Point mutations in a minibinder against a bacterial acyl-CoA thioesterase

The target is a bacterial acyl-CoA thioesterase, or one domain of it. Enzymes of this family split acyl-CoA into a free fatty acid and coenzyme A. The binder is a minibinder of 94 residues, altered here by one or two mutations at a time.

Target sequence: MFQFIRERQIGWGDLDSAGIVYYPRYYEWIDTTNHFMFDAIGLNHKMLLHCRHLQFPLVESRCTYIKPGRYMDKIRIISEIEEIGRKTITLKTRIVLAEDHSLLAEGMEKRICIDASDPEHLKAQDIPEDILTMLREKQMDCDKNIR
Starting binder sequence: GRERERERERAIARSRALLLNALYYGQVSDEPPEEFNDDDDEFSLAPPYATVEYPNGPDGSPPPARPLSSLPPSELHASSPGLRITLRLFKAVR

A model of the two together, with the target as the first chain:
């Protein structure tokens, strides 16, 4: 199973009034990490739009909080492809402390393949077969990709 | 330019903006959408329907999901074990 790994450190600006990571930060980190994962597998957003007239926007995002993130914590944001549907892709993300891999949060994004030709009429389409092949290879691949 | 940036920011950037506006500014829908399925082809992105779940209720079973808007901000700290917040941005077009 291919895993895309991004490291970062929790800063003062990430905290809420209780002194722990402000909950929307996790969603931002997951979204950004999954954009980088798409780029790493050859599905860069700019390339998809420009060359293929395709986009993969969010239709669902979820975060389950296990343990608070705190100032100066070093974390790993670990994303993988969970499920590949006909028109959708489901991405799973774990956010862990780098020190001992204890789990802070789990995330899920569902993204949909759309025809980007008309921005006023969003139309879902089947994921093209060549893109399915790329996604399936990474779903089955046992590769560590630390970013 | 600006036209090229808007073109690159179409649906993918709009879905992110809707997500962040919901999370940071409470711009959510009170109408639960249907779950997306593979038979849907036309849709719109709309302010998300946001729900909050805890893993267990007082009787040991999971409580029903609640709209995010029904919780006071003091309950929205990422410190409650198993707290789950889900945002759904899909709206079918007929």
């Amino acid at each position: 199973m291919f895993q895309f790994i991004r490291e970062r450190q929790i800063g003062w600006g990430d905290l809420d009034s209780a002194g722990i990571v402000y909950y929307p930060r996790y969603y931002e980190w997951i979204d950004t990490t999954n954009h980088f994962m798409f780029d790493a597998i050859g599905l860069n957003h700019k390339m998809l739009l420009h060359c293929r007239h395709l986009q993969f926007p969010l239709v669902e995002s979820r975060c389950t909080y296990i343990k608070p993130g705190r100032y100066m914590d070093k974390i790993r944001i670990i994303s993988e492809i969970e499920e590949i549907g006909r028109k959708t892709i489901t991405l799973k993300t774990r956010i862990v402390l780098a020190e001992d891999h204890s789990l802070l949060a789990e995330g899920m994004e569902k993204r949909i393949c759309i025809d980007a030709s008309d921005p006023e009429h969003l139309k879902a389409q089947d994921i093209p077969e060549d893109i399915l092949t790329m996604l399936r290879e990474k779903q089955m691949d046992c590769d560590k990709n630390i970013r | 330019g600006r036209e090229r940036e808007r073109e690159r920011e179409r649906a993918i950037a709009r879905s992110r903006a809707l997500l962040l506006n919901a999370l940071y500014y409470g711009q959510v829908s009170d109408e639960p959408p249907e779950e997306f399925n593979d038979d849907d082809d036309e849709f719109s992105l709309a302010p998300p329907y946001a729900t909050v779940e805890y893993p267990n209720g007082p009787d040991g079973s999971p409580p029903p999901a609640r709209p995010l808007s029904s919780l006071p901000p003091s309950e929205l700290h990422a410190s409650s074990p198993g707290l789950r917040i889900t945002l759904r941005l899909f709206k079918a077009v007929r």

The site on the target has three parts. One is helical and rich in aromatic and charged residues, including Y23, Y27, E28, D31, H45, K46 and L49. The second is an exposed strand from V59 to Y65. The third is a set of loops carrying Q55, P57, L58, R86, K87, L122 and A124. In the starting design, the binder's second helix (A11 to Y24) lies over the target's helical part, its third strand (G82 to R88) pairs with the target's V59 to Y65 strand, and an acidic loop (D38 to D41) faces R86 and K87. Every complex described here was modeled, and every verdict on binding was predicted from such models, not measured in a laboratory. Each mutant is compared with the parent, the best-ranked design up to that point.

The first mutant carried F36I, in a loop of the binder, and F43V, in its first strand. It was a better predicted binder than the starting design and became the parent. F36 had rested against the target's T88 and I112; I36 kept only I112. F43 had covered I112, I114, L122 and A124, while V43 kept L122 and A124 along with the backbone hydrogen bond to L122. Perhaps smaller nonpolar side chains suit this surface better than two phenylalanines, but the pair was tested together, so neither change can be credited alone.

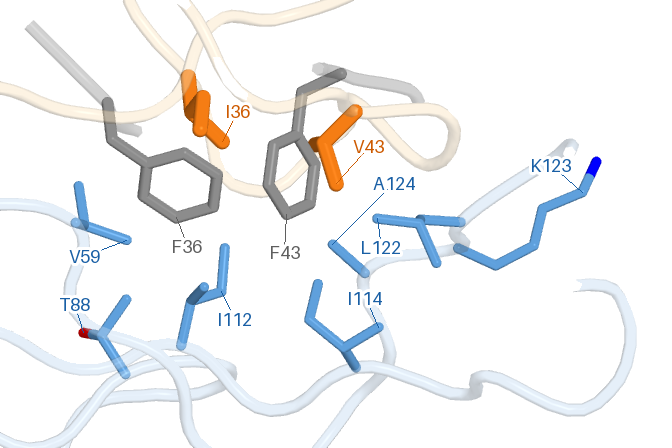
F36I and F43V beside the target's I112, I114, L122 and A124, with the old side chains in gray, the new ones in orange and the target's residues in blue. Dashes in these pictures mark polar contacts in a single prediction; the text goes by what most predictions agree on, which may be fewer bonds.

The next mutant joined L89Y to F90M, neighbors at the end of the binder's strand-pairing segment. It ranked worse, and the parent stayed. L89 had touched the target's L58 and paired through its backbone with V59. Y89 kept both and added contacts with V59, E60 and S61, including a hydrogen bond to S61. M90 still lay against P57 and V59 but exchanged L122 for I112. The interface thus gained contacts yet lost rank, and the contacts do not explain why.

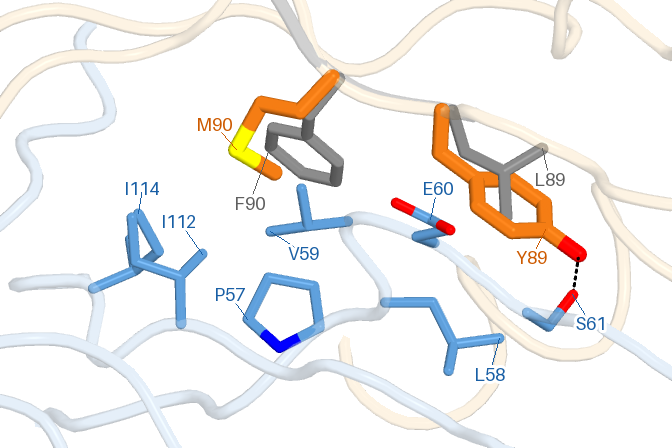
L89Y and F90M beside the target's P57, L58, V59, E60, S61 and I112.

R10S changed a single residue, in the loop between the binder's first two helices. This mutant was more likely to bind, by the model, and became the parent. R10 had lain along the target's L49, whereas S10 only grazed L49 and Q55. Contacts appeared nearby instead: the binder's E3 reached H50, and its E7 formed a salt bridge with K46. A likely reason is charge, since the mutation removed a positive side chain from a neighborhood that includes the target's K46.

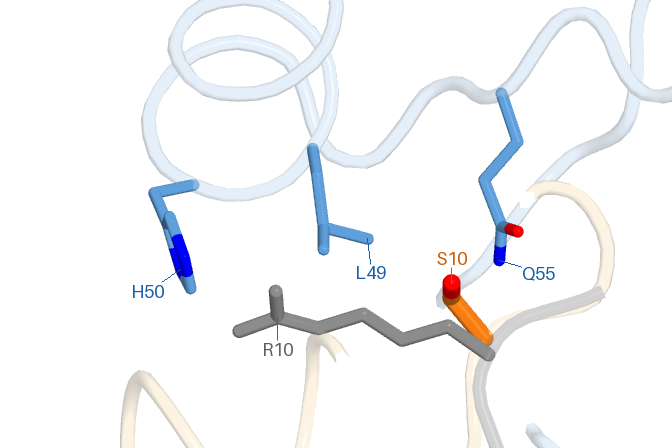
R10S beside the target's L49, H50 and Q55.

D41W, in the acidic loop, and L83W, in the third strand, were then made together. The result was a poorer predicted binder, and neither was kept. D41 had formed a salt bridge with the target's K87; W41 could not, though its backbone bond to A124 survived. L83 had rested against Y65 and paired with it through the backbone, and W83 kept only the pairing. The loss of the charge pair probably contributed, but the two tryptophans were not tested apart.

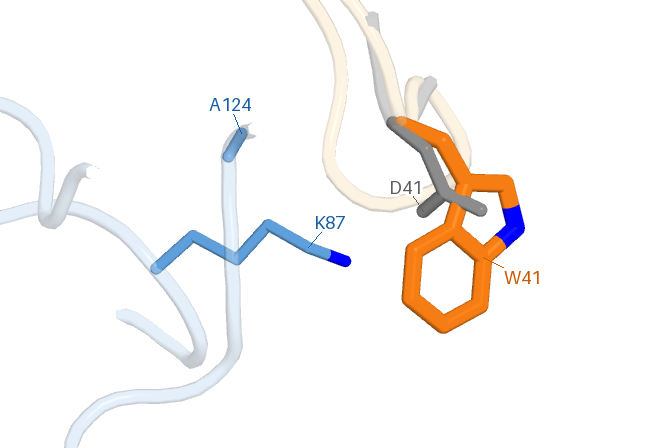
D41W beside the target's K87 and A124.

The following mutant combined S79G, in the loop before the third strand, with L87V, within that strand. It ranked better than the parent and replaced it. S79 had barely met the target's I20, and G79 did little more, brushing I20 and P68. L87 had packed against Y27 while its backbone paired with S61; V87 kept the pairing and gave up Y27. Farther off, the binder's I12 moved from H35, F56 and P57 to Q55. Contacts were lost on balance, so they do not account for the gain, and the two mutations cannot be separated.

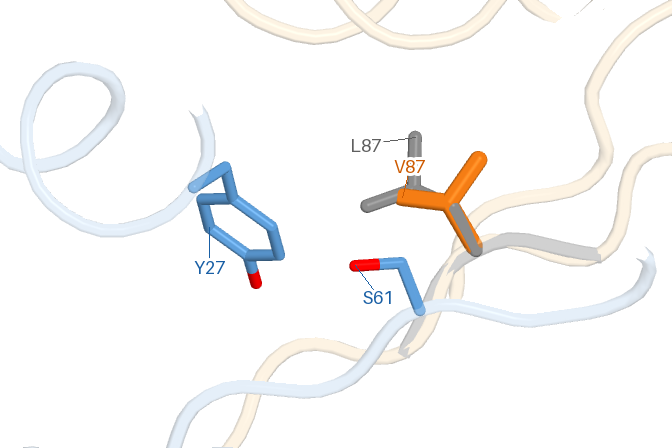
L87V beside the target's Y27 and S61.

L19V, in the second helix, was paired with I36E, at the loop position altered earlier. The model ranked this mutant worse, so the parent was unchanged. L19 had touched the target's Y27 and S61, and the shorter V19 kept only S61. I36 had covered I112, but E36 held no lasting contact with the target. Backbone hydrogen bonds from the binder's D38 and D40 to K87 also disappeared. The simplest inference is a loss of nonpolar contact, with the share of each mutation unknown.

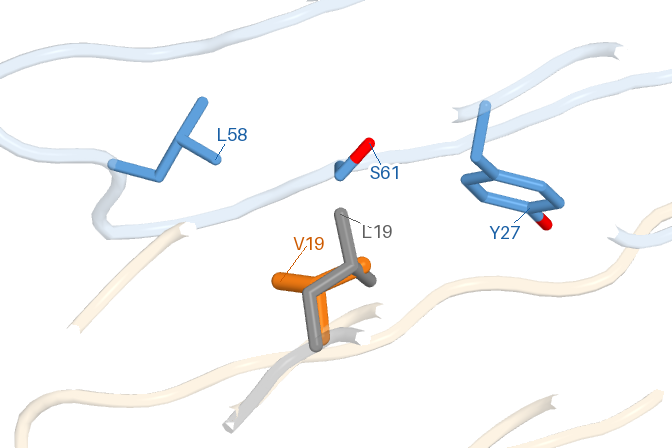
L19V beside the target's Y27, L58 and S61.

S15A, also in the second helix, was tested alone. It ranked level with the parent, which was retained. The side chain of S15 had made a hydrogen bond to the backbone of the target's L58 and rested on that residue. A15 could make no such bond and only skimmed P57 and L58, while the binder's I12 picked up P57. By this prediction, the serine's hydrogen bond added little that alanine could not do without.

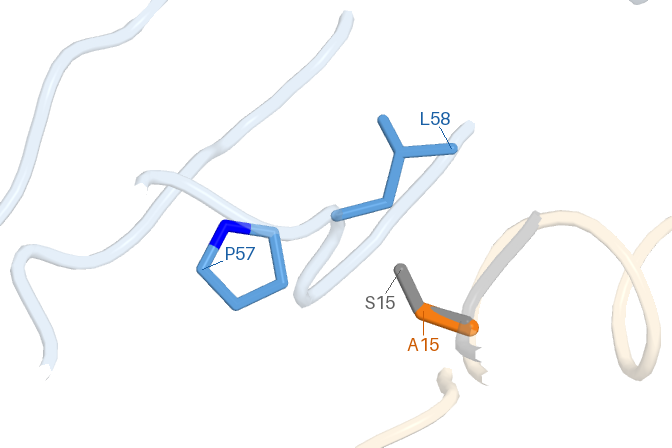
S15A beside the target's P57 and L58.

I12F, in the second helix, came with V87I, in the third strand. The pair made no clear difference to predicted binding, and the parent stood. I12 had contacted the target's H45 and Q55; F12 reached H35, H45 and P57, with its backbone bond to Q55 intact. I87 paired with S61 just as V87 had. Elsewhere, the binder's E7 lost its salt bridge with K46 and touched L49 instead. Gains and losses may have offset each other, though the contacts cannot prove it.

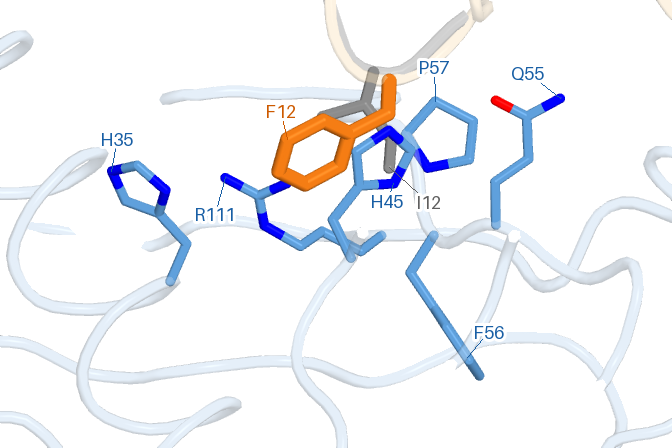
I12F beside the target's H35, H45, Q55, F56 and P57.

L83S and V87S placed two serines in the third strand. This mutant was much less likely to bind, by the model, and was dropped. In the parent, L83 paired with the target's Y65 through its backbone and covered it with its side chain, while V87 paired with S61. With both serines in place, the model could no longer position the binder with any confidence, so there are no new contacts to compare. Serine is small and polar, and losing two nonpolar side chains from this strand is a plausible cause, shared in unknown proportion.

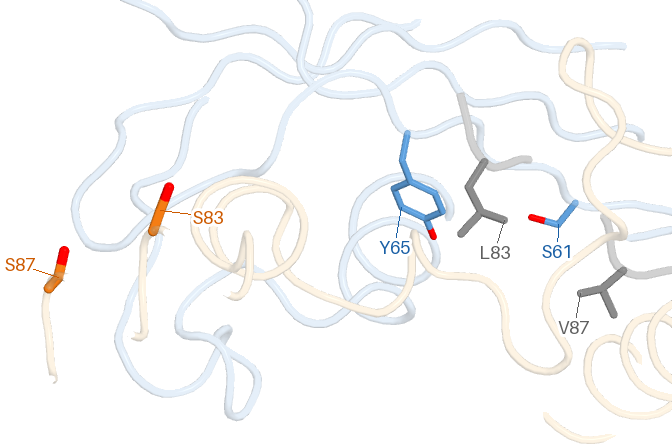
L83S and V87S, laid onto the parent's pose, beside the target's S61 and Y65.

I12V was joined by E42Q, a loop residue that just touches the target's L122. The mutant ranked about equal to the parent, which remained. V12 kept the backbone hydrogen bond to Q55 and rested against Q55, F56 and P57 instead of H45 and Q55. Q42 met L122 as faintly as E42 had. The binder's V43 lost its backbone pairing with L122, with no visible cost in rank. Valine is nonpolar like isoleucine, which may be why the change was tolerated.

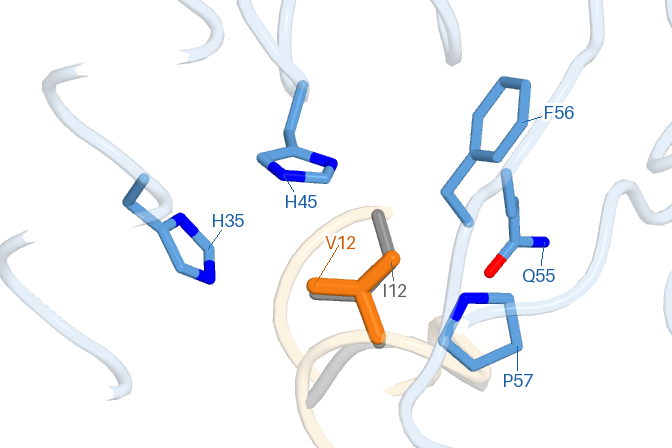
I12V beside the target's H35, H45, Q55, F56 and P57.

L23E, in the second helix, was a single mutation. It made a far poorer predicted binder, and the parent was kept. L23 had sat among the target's Y23, P24 and Y27, with a backbone hydrogen bond to Y23. E23 kept that bond, still touched P24 and Y27, and even gained a hydrogen bond to Y27, but it no longer packed against Y23. The likely reason is that a negative charge is costly in a pocket lined by aromatic rings and a proline, and one new hydrogen bond did not repay it.

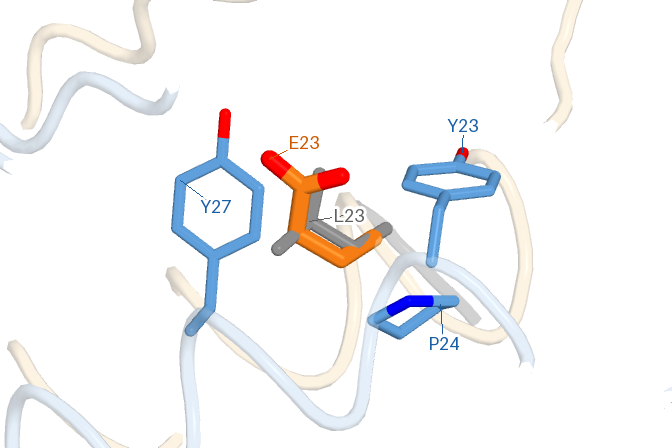
L23E beside the target's Y23, P24 and Y27.

F90L, in the binder's fourth strand, was also made alone. Its predicted binding matched the parent's, so nothing was carried forward. F90 had lain against the target's P57, V59 and L122. L90 kept P57 and V59 and took up L58 in place of L122. Both side chains are large and nonpolar, which may be all this position requires; an aromatic ring appears unnecessary.

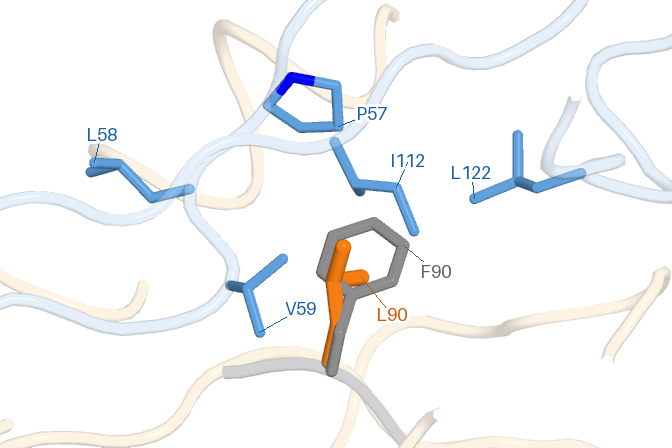
F90L beside the target's P57, L58, V59, I112 and L122.

R84M and I85W altered adjacent residues of the third strand. Together they ranked far worse, and the parent held. R84 had touched the target's R62 and T64 and made a hydrogen bond to T64; M84 kept the touch but not the bond. W85 retained its backbone bonds to Y27 and C63 and contacted Y65 as well as Y23. Nearby, the binder's L76 lost Y23 and its L83 lost Y65. The bulk of tryptophan may have disturbed these neighbors, but the double change leaves the blame undivided.

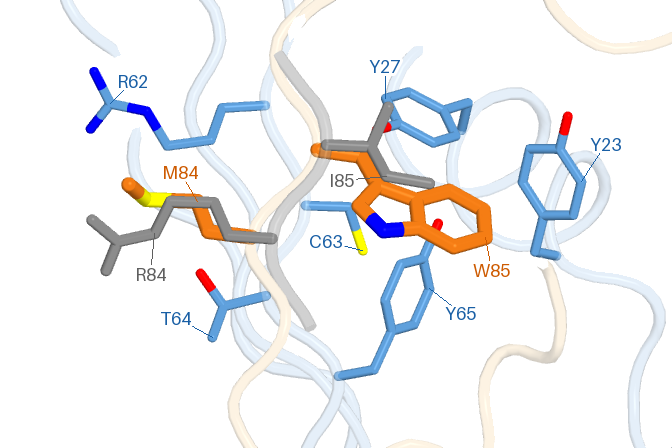
R84M and I85W beside the target's Y23, Y27, R62, C63, T64 and Y65.

D41E lengthened an acidic side chain in the loop facing K87. The model placed this mutant on a par with the parent, which was not replaced. D41 had made a salt bridge with the target's K87, while E41 lay against K123 instead. The backbone bond to A124 was unchanged. Both residues are negative and both lysines positive, so keeping the charge may have been enough.

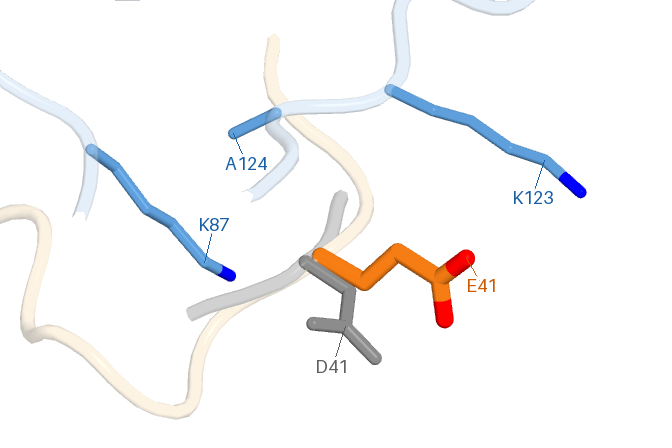
D41E beside the target's K87, K123 and A124.

R88L, near the end of the third strand, swapped a charged side chain for a nonpolar one. It ranked much the same as the parent, and the parent stayed. R88 rested on the target's E60, and so did L88. In the parent's model R88 formed no salt bridge with E60, which may be why losing its charge cost nothing noticeable.

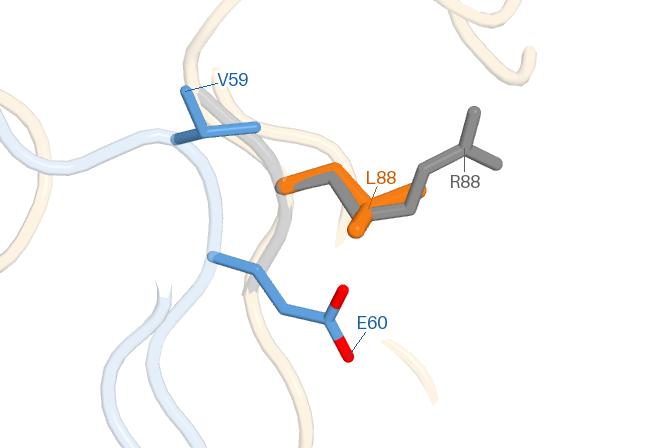
R88L beside the target's V59 and E60.

The best design overall was therefore the starting sequence with F36I, F43V, R10S, S79G and L87V. It ranked far better than the start, by prediction.

Final binder sequence: GRERERERESAIARSRALLLNALYYGQVSDEPPEEINDDDDEVSLAPPYATVEYPNGPDGSPPPARPLSSLPPSELHAGSPGLRITVRLFKAVR

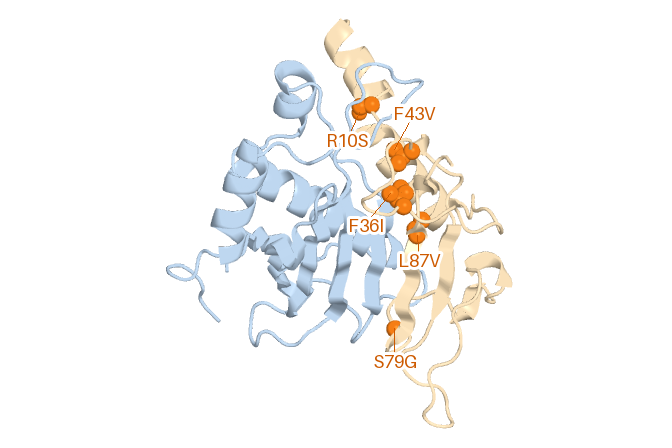
The whole final complex, with the target in pale blue, the binder in pale orange and the side chains that differ from the start as orange spheres.

For this target, the predictions favor a binder that keeps a nonpolar side chain at 23, among the target's Y23, P24 and Y27, and avoids a negative charge there. They also favor a third strand that pairs with V59 to Y65 and carries nonpolar residues at 83 and 87. Serines at both were strongly disfavored, while valine at 87 belonged to an improved pair. Tryptophan at 83 or 85 appeared only in poorer double mutants, so it is a doubtful choice. Isoleucine at 36 and valine at 43 did well together, and glutamate at 36 belonged to a poorer pair. At 41 an acidic residue suits the lysines, aspartate and glutamate serving equally. At 10, a small serine was preferred to arginine, leaving E3 and E7 to meet H50 and K46. Positions 12, 15, 88 and 90 looked tolerant of the milder changes tried, and offer room to vary the design.